# Nanobody mutations against Protein ApaG

The target is Protein ApaG from Gammaproteobacteria: MSDYQIKVDIKTEYLPRQSEPRKQQYAFAYHIAIANQGSESAQLISRHWIIIDGNQARQEVKGQGVVGEQPLITPGETFRYSSGVILETEVGTMSGTYHMLSETGTPFDAPIPTFLLAIPNAVH

The starting nanobody, numbered sequentially rather than by an antibody scheme: QLQLVESGGGLVQAGGSMRLSCAASGSISTLVMGWHRQAPGKQRELVAAISNKITLYDDSVKGRFTISRDNTKNTVYLQMNSLKVEDTAVYYCARLSGFTLEPSYWGQGTQVTVSS

Every structure and outcome here is a computer prediction, and none is a laboratory measurement.

Design 1. The mutation p.Phe99Ile changes a binder CDR3 residue that lies against target Gln59 and Glu88 and hydrogen-bonds through its backbone to Gln59 and Ile86. The design ranks better and becomes the running best. Ile99 keeps the Ile86 bond and rests against target Ile51 and Gln59, suggesting that a compact, branched side chain fits this spot better than a ring.

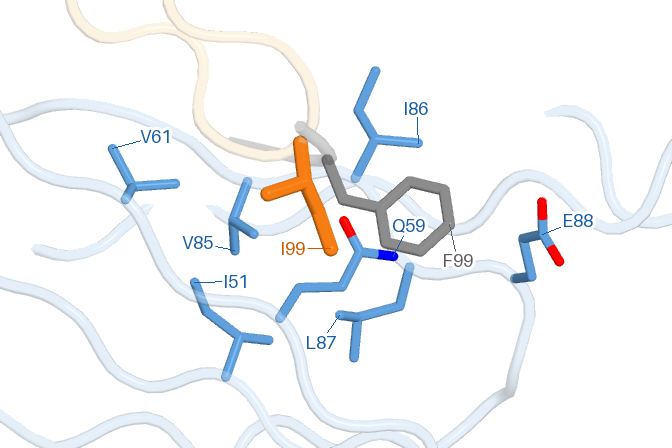
The p.Phe99Ile site, with the old side chain gray, the new one orange, and target residues including Ile51, Gln59 and Ile86 blue. Throughout, dashed lines are the polar contacts of just the one model drawn; the text goes by what most predictions agree on, which may be fewer bonds.

Design 2. In the binder's CDR2, p.Ile54Asp replaces a side chain touching target Gln25 and Ile86. The predicted loss is large. No reliable binding pose emerges, perhaps because a charged group is a poor partner for nonpolar Ile86.

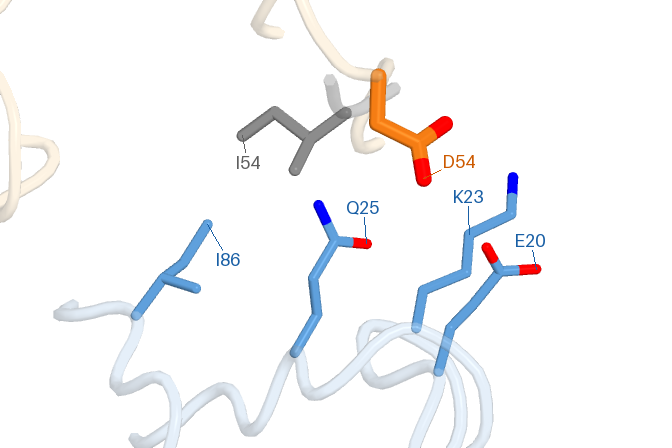
The p.Ile54Asp site with target Lys23, Gln25 and Ile86.

Design 3. Binder Glu102, in CDR3, forms a salt bridge with target Arg47, hydrogen-bonds to Tyr30 and Trp49, and touches Ser83. With p.Glu102Trp, the design ranks far worse than the running best. The nanobody cannot be placed with confidence, plausibly because a bulky, neutral ring cannot sustain that polar network.

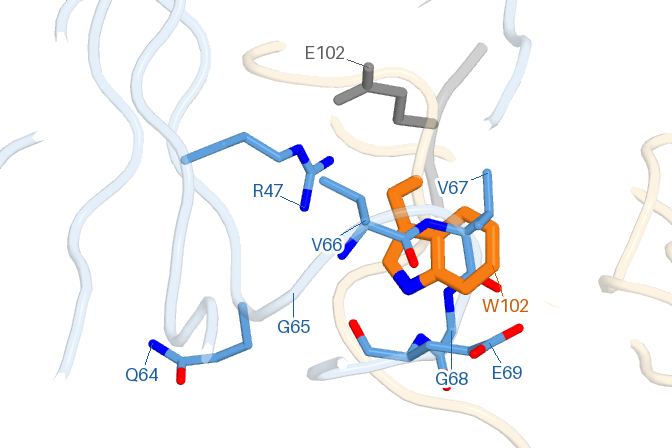
The p.Glu102Trp variant laid onto the earlier pose, near target Arg47 and Val67.

Design 4. The CDR3 mutation p.Leu101Asn alters a residue that sits against target Gly84 and shares a backbone hydrogen bond with it. The predicted effect is strongly negative, and the pose is uncertain. Asparagine could make the same backbone bond, so leucine's nonpolar side chain probably matters in itself.

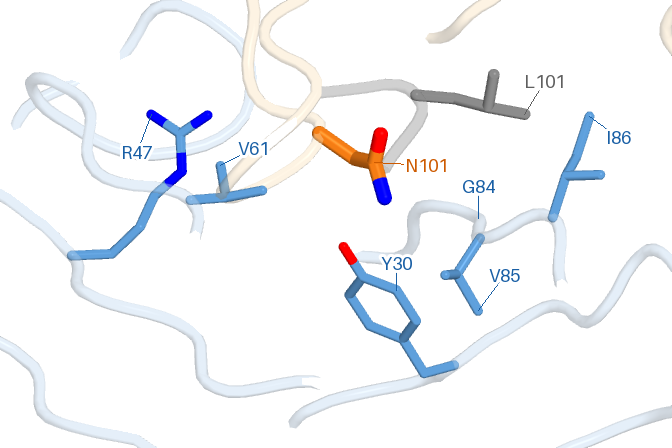
The p.Leu101Asn variant laid onto the earlier pose, near target Gly84, Val85 and Ile86.

Design 5. With p.Glu102Phe, a phenyl ring replaces the binder carboxylate that engages target Arg47, Tyr30 and Trp49. This is expected to hurt badly. As with tryptophan, no dependable pose results, and the likely cause is a ring that offers neither the charge nor the hydrogen bonds.

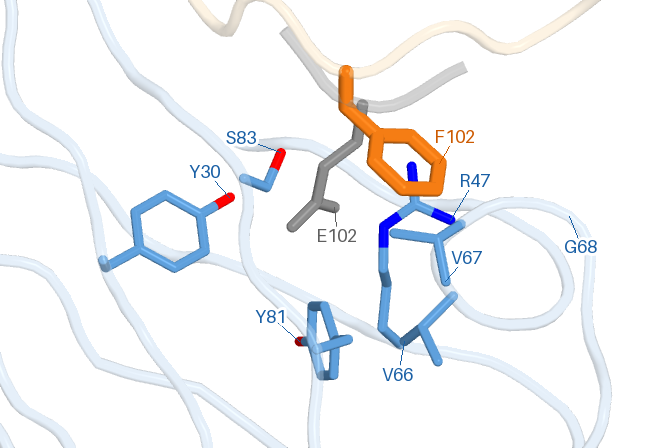
The p.Glu102Phe site with target Tyr30, Arg47 and Ser83.

Design 6. Binder Ser97, in CDR3, only grazes target Arg47 and Val61, and p.Ser97Phe enlarges it. The design ranks worse. Phe97 reaches target Val61, Lys62 and Gly63, but binder Ile54 loses target Ile86 and binder Trp106 loses target Val67. The ring may nudge the nanobody out of position.

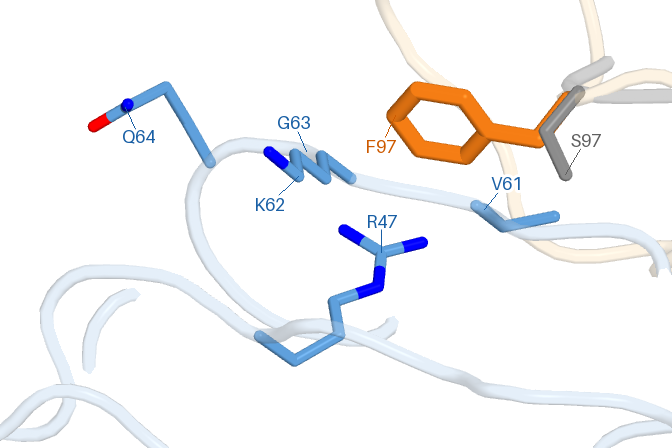
The p.Ser97Phe site with target Val61, Lys62 and Gly63.

Design 7. In the binder's CDR1, p.Thr30Asn changes a residue with no lasting target contact. The predicted effect is about neutral, and the mutation is not kept. Asn30 also finds no steady partner, which probably explains the result, although binder Thr100 loses its contact with target Val61.

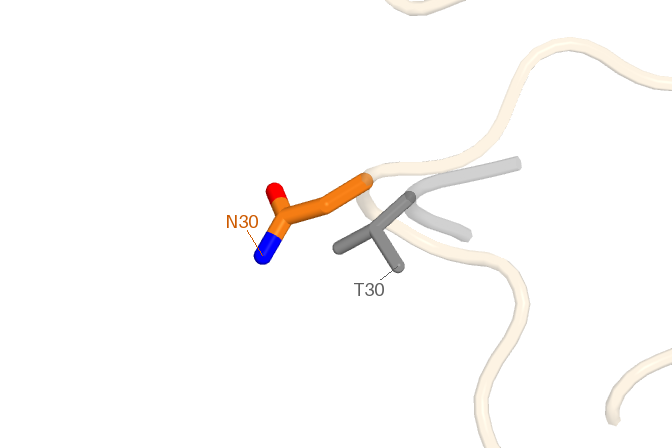
The p.Thr30Asn site, with no target residue close enough to draw.

Design 8. The mutation p.Ile54Tyr puts an aromatic ring where the binder's isoleucine meets target Gln25 and Ile86. The predicted gain is large, and Tyr54 joins Ile99 in the running best. Its partners are unchanged, so the contacts alone do not explain the gain. A broad ring may simply cover them better.

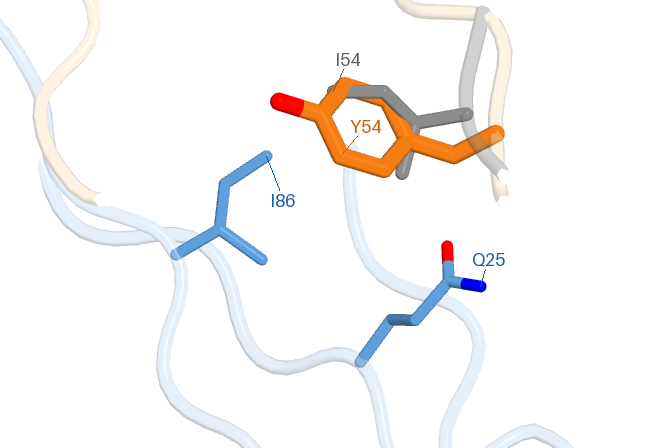
The p.Ile54Tyr site with target Gln25 and Ile86.

Design 9. Binder Ile99 touches target Ile51 and Gln59 and pairs with the Ile86 backbone. Removing its side chain with p.Ile99Gly is expected to hurt. Glycine only brushes these residues, and although binder Ser97 gains a hydrogen bond to target Arg47, that apparently cannot repay the lost packing.

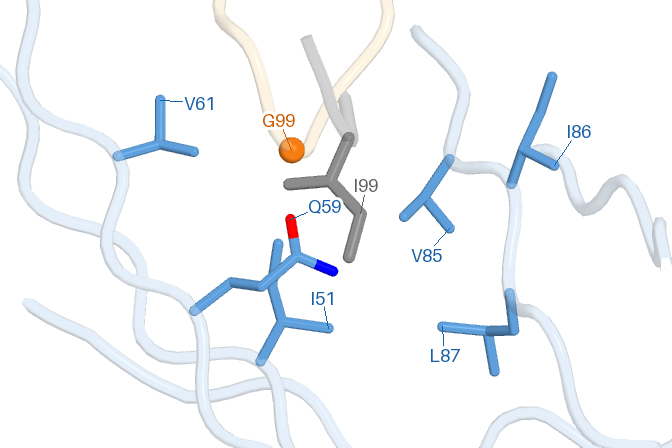
The p.Ile99Gly site with target Ile51, Gln59 and Ile86.

Design 10. With p.Leu101Tyr, a larger side chain replaces the binder leucine lying against target Gly84. The design ranks far worse. Tyr101 keeps the Gly84 backbone bond, touches target Val85 and hydrogen-bonds to target Gln18, while binder Asp59 loses its own bond to Gln18. Tyrosine may be too large or too polar here.

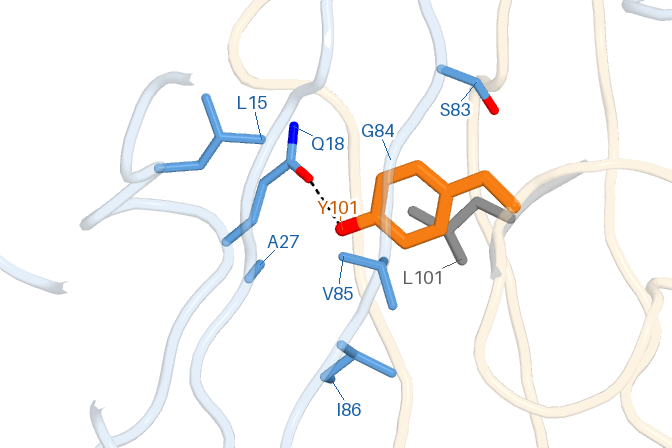
The p.Leu101Tyr site with target Gln18, Gly84 and Val85.

Design 11. The mutation p.Ser97His swaps the small binder residue now resting on target Val61 for a polar ring. The predicted effect is negative. His97 retains that contact and adds a hydrogen bond to the backbone of target Glu60. The contacts give no clear cause, though bulk may again be costly.

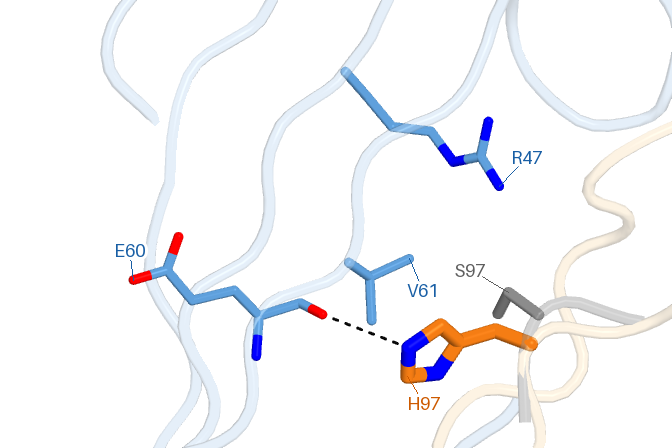
The p.Ser97His site with target Arg47, Glu60 and Val61.

Design 12. Binder Leu56, in CDR2, leans on target Gln18, and p.Leu56Asp makes it acidic. A large predicted loss follows. Asp56 touches target Ile86 instead, where its charge probably gives up water without finding a polar partner.

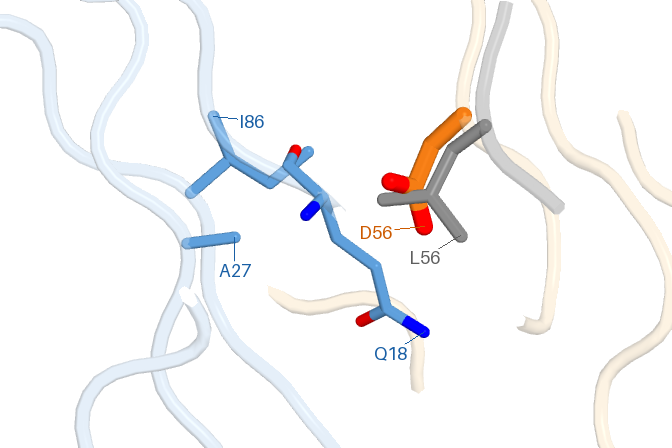
The p.Leu56Asp site with target Gln18, Ala27 and Ile86.

Design 13. The mutation p.Glu102Gln keeps the shape but removes the charge of the binder residue bonded to target Arg47, Tyr30 and Trp49. It is expected to hurt greatly. Gln102 hydrogen-bonds to target Tyr30 and the Val67 backbone, but the salt bridge and Trp49 bond vanish, as does the backbone bond between binder Leu101 and target Gly84. New contacts nearby do not compensate, which points to the charge as the key feature.

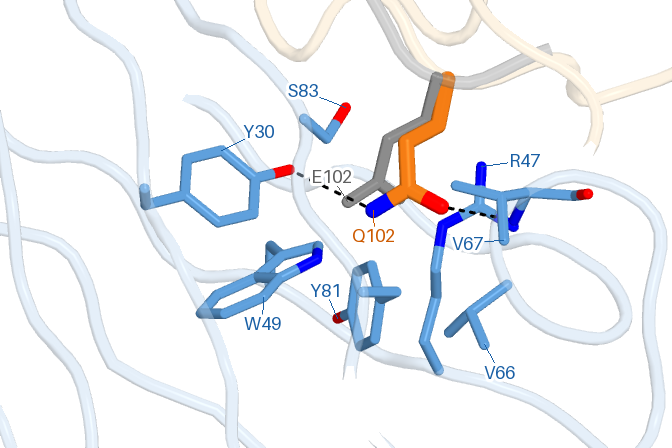
The p.Glu102Gln site with target Tyr30, Arg47, Trp49 and Val67.

Design 14. With p.Ser97Arg, a long, positive side chain replaces the binder serine beside target Val61. The design ranks far worse. Arg97 still touches Val61 and hydrogen-bonds to the backbone of target Lys62. Repulsion from target Arg47 and Lys62 may add to the cost of its size.

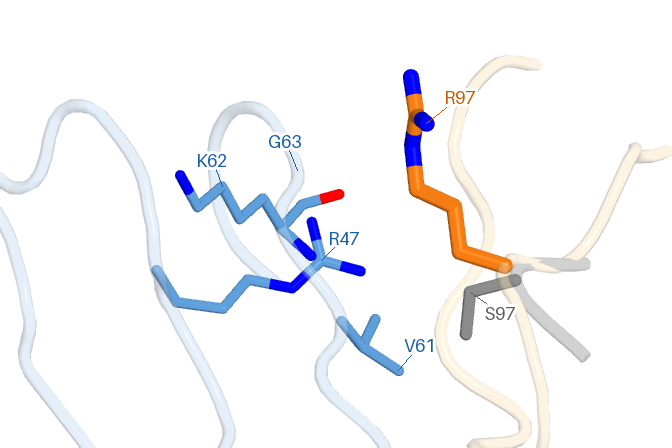
The p.Ser97Arg site with target Arg47, Val61 and Lys62.

Design 15. The mutation p.Ser97Gly removes the same binder side chain from its place against target Val61. The result is a predicted loss. Gly97 hardly reaches Val61, although binder Arg44 and Thr100 gain contacts with target Val67 and Ile51, respectively. Serine may fill the space better while keeping the loop less flexible.

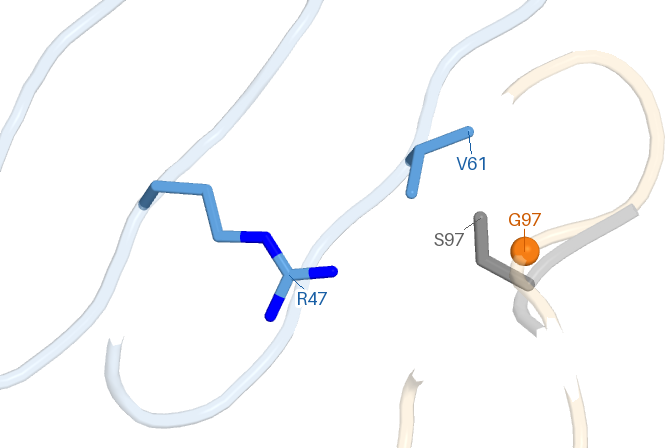
The p.Ser97Gly site with target Arg47 and Val61.

Design 16. Binder Thr100, in CDR3, skims a largely nonpolar target patch including Ile51, Val61, Val85 and Met94. For p.Thr100Ile, the predicted effect is negative. Ile100 sits more firmly against those residues, so the contacts do not account for the loss. The larger side chain might strain the loop.

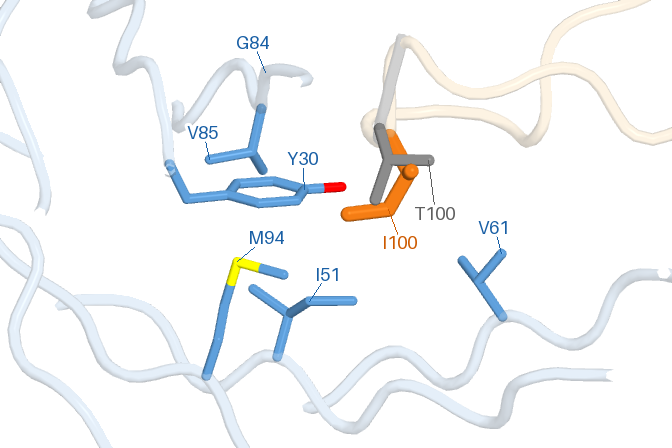
The p.Thr100Ile site with target Ile51, Val61, Val85 and Met94.

Design 17. In the binder's CDR3, p.Pro103Ala replaces a proline in faint contact with target Arg47. This is expected to help, and it enters the running best. The Ala103 backbone hydrogen-bonds to Arg47, and binder framework residue Gln43 settles against target Tyr81. Removing proline's rigid ring may steady these contacts, both of which also appear in the starting design.

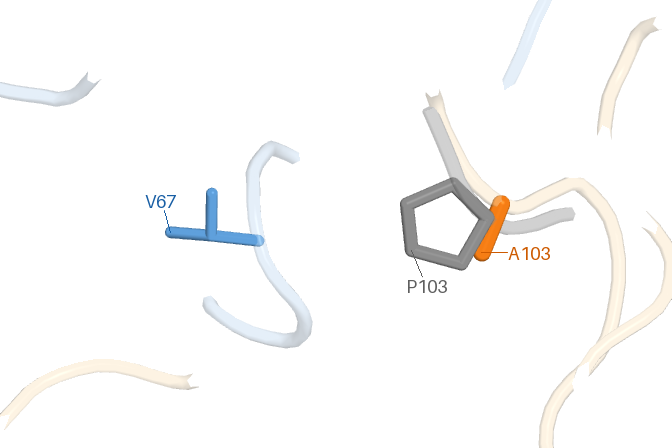
The p.Pro103Ala site with target Val67.

Design 18. With Ala103 in place, p.Ile99Gly removes the binder side chain that lies against target Ile51 and Gln59. The design ranks worse than the running best. Gly99 makes backbone hydrogen bonds to target Gln59 and Ile86 but loses the packing, suggesting that those bonds cannot substitute for the side chain.

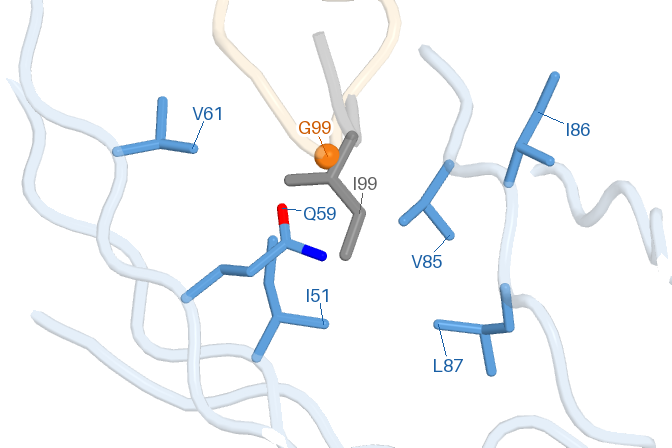
The p.Ile99Gly site with target Ile51, Gln59, Val85 and Ile86.

The best design overall is design 17, which combines p.Ile54Tyr, p.Phe99Ile and p.Pro103Ala. It ranks far better than the start, and its interface is predicted with confidence.

Its sequence is: QLQLVESGGGLVQAGGSMRLSCAASGSISTLVMGWHRQAPGKQRELVAAISNKYTLYDDSVKGRFTISRDNTKNTVYLQMNSLKVEDTAVYYCARLSGITLEASYWGQGTQVTVSS

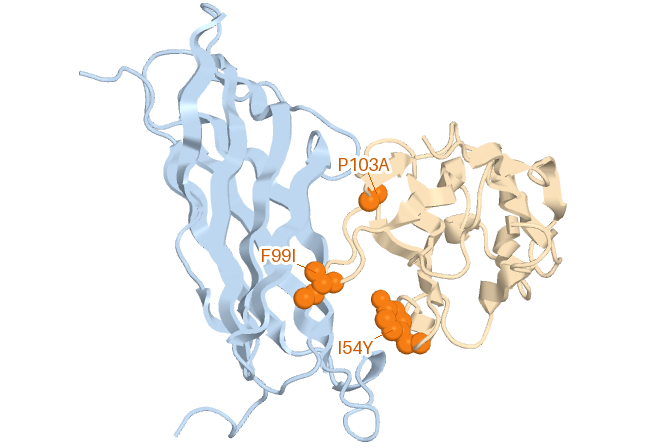
The final complex, with the target pale blue, the binder pale orange and side chains that differ from the start as orange spheres.

Against ApaG, the predictions favor a CDR3 that pairs its backbone with the target strand at Gly84 and Ile86. They prefer branched, nonpolar side chains at binder positions 99 and 101, and a negatively charged glutamate at 102 to meet target Arg47, Tyr30 and Trp49. Around these, small binder residues do best: Ser97, Thr100 and Ala103.

In CDR2, they favor aromatic Tyr54 over target Gln25 and Ile86, and nonpolar Leu56 beside target Gln18. Other modelled contacts remain untested by mutation. Binder Lys53 and Asp59 form salt bridges with target Glu88 and Arg17, respectively, while framework Gln43, Arg44 and Trp106 cover the target around Tyr81, Val67 and Gly68.

On the binder, the predictions argue against aspartate at 54 or 56, asparagine or tyrosine at 101, a neutral residue at 102, glycine at 97 or 99, and isoleucine at 100. They also disfavor bulk at 97, especially with a positive charge. Several of these mutations add contacts and still rank worse, so an extra contact alone is a poor guide to predicted binding.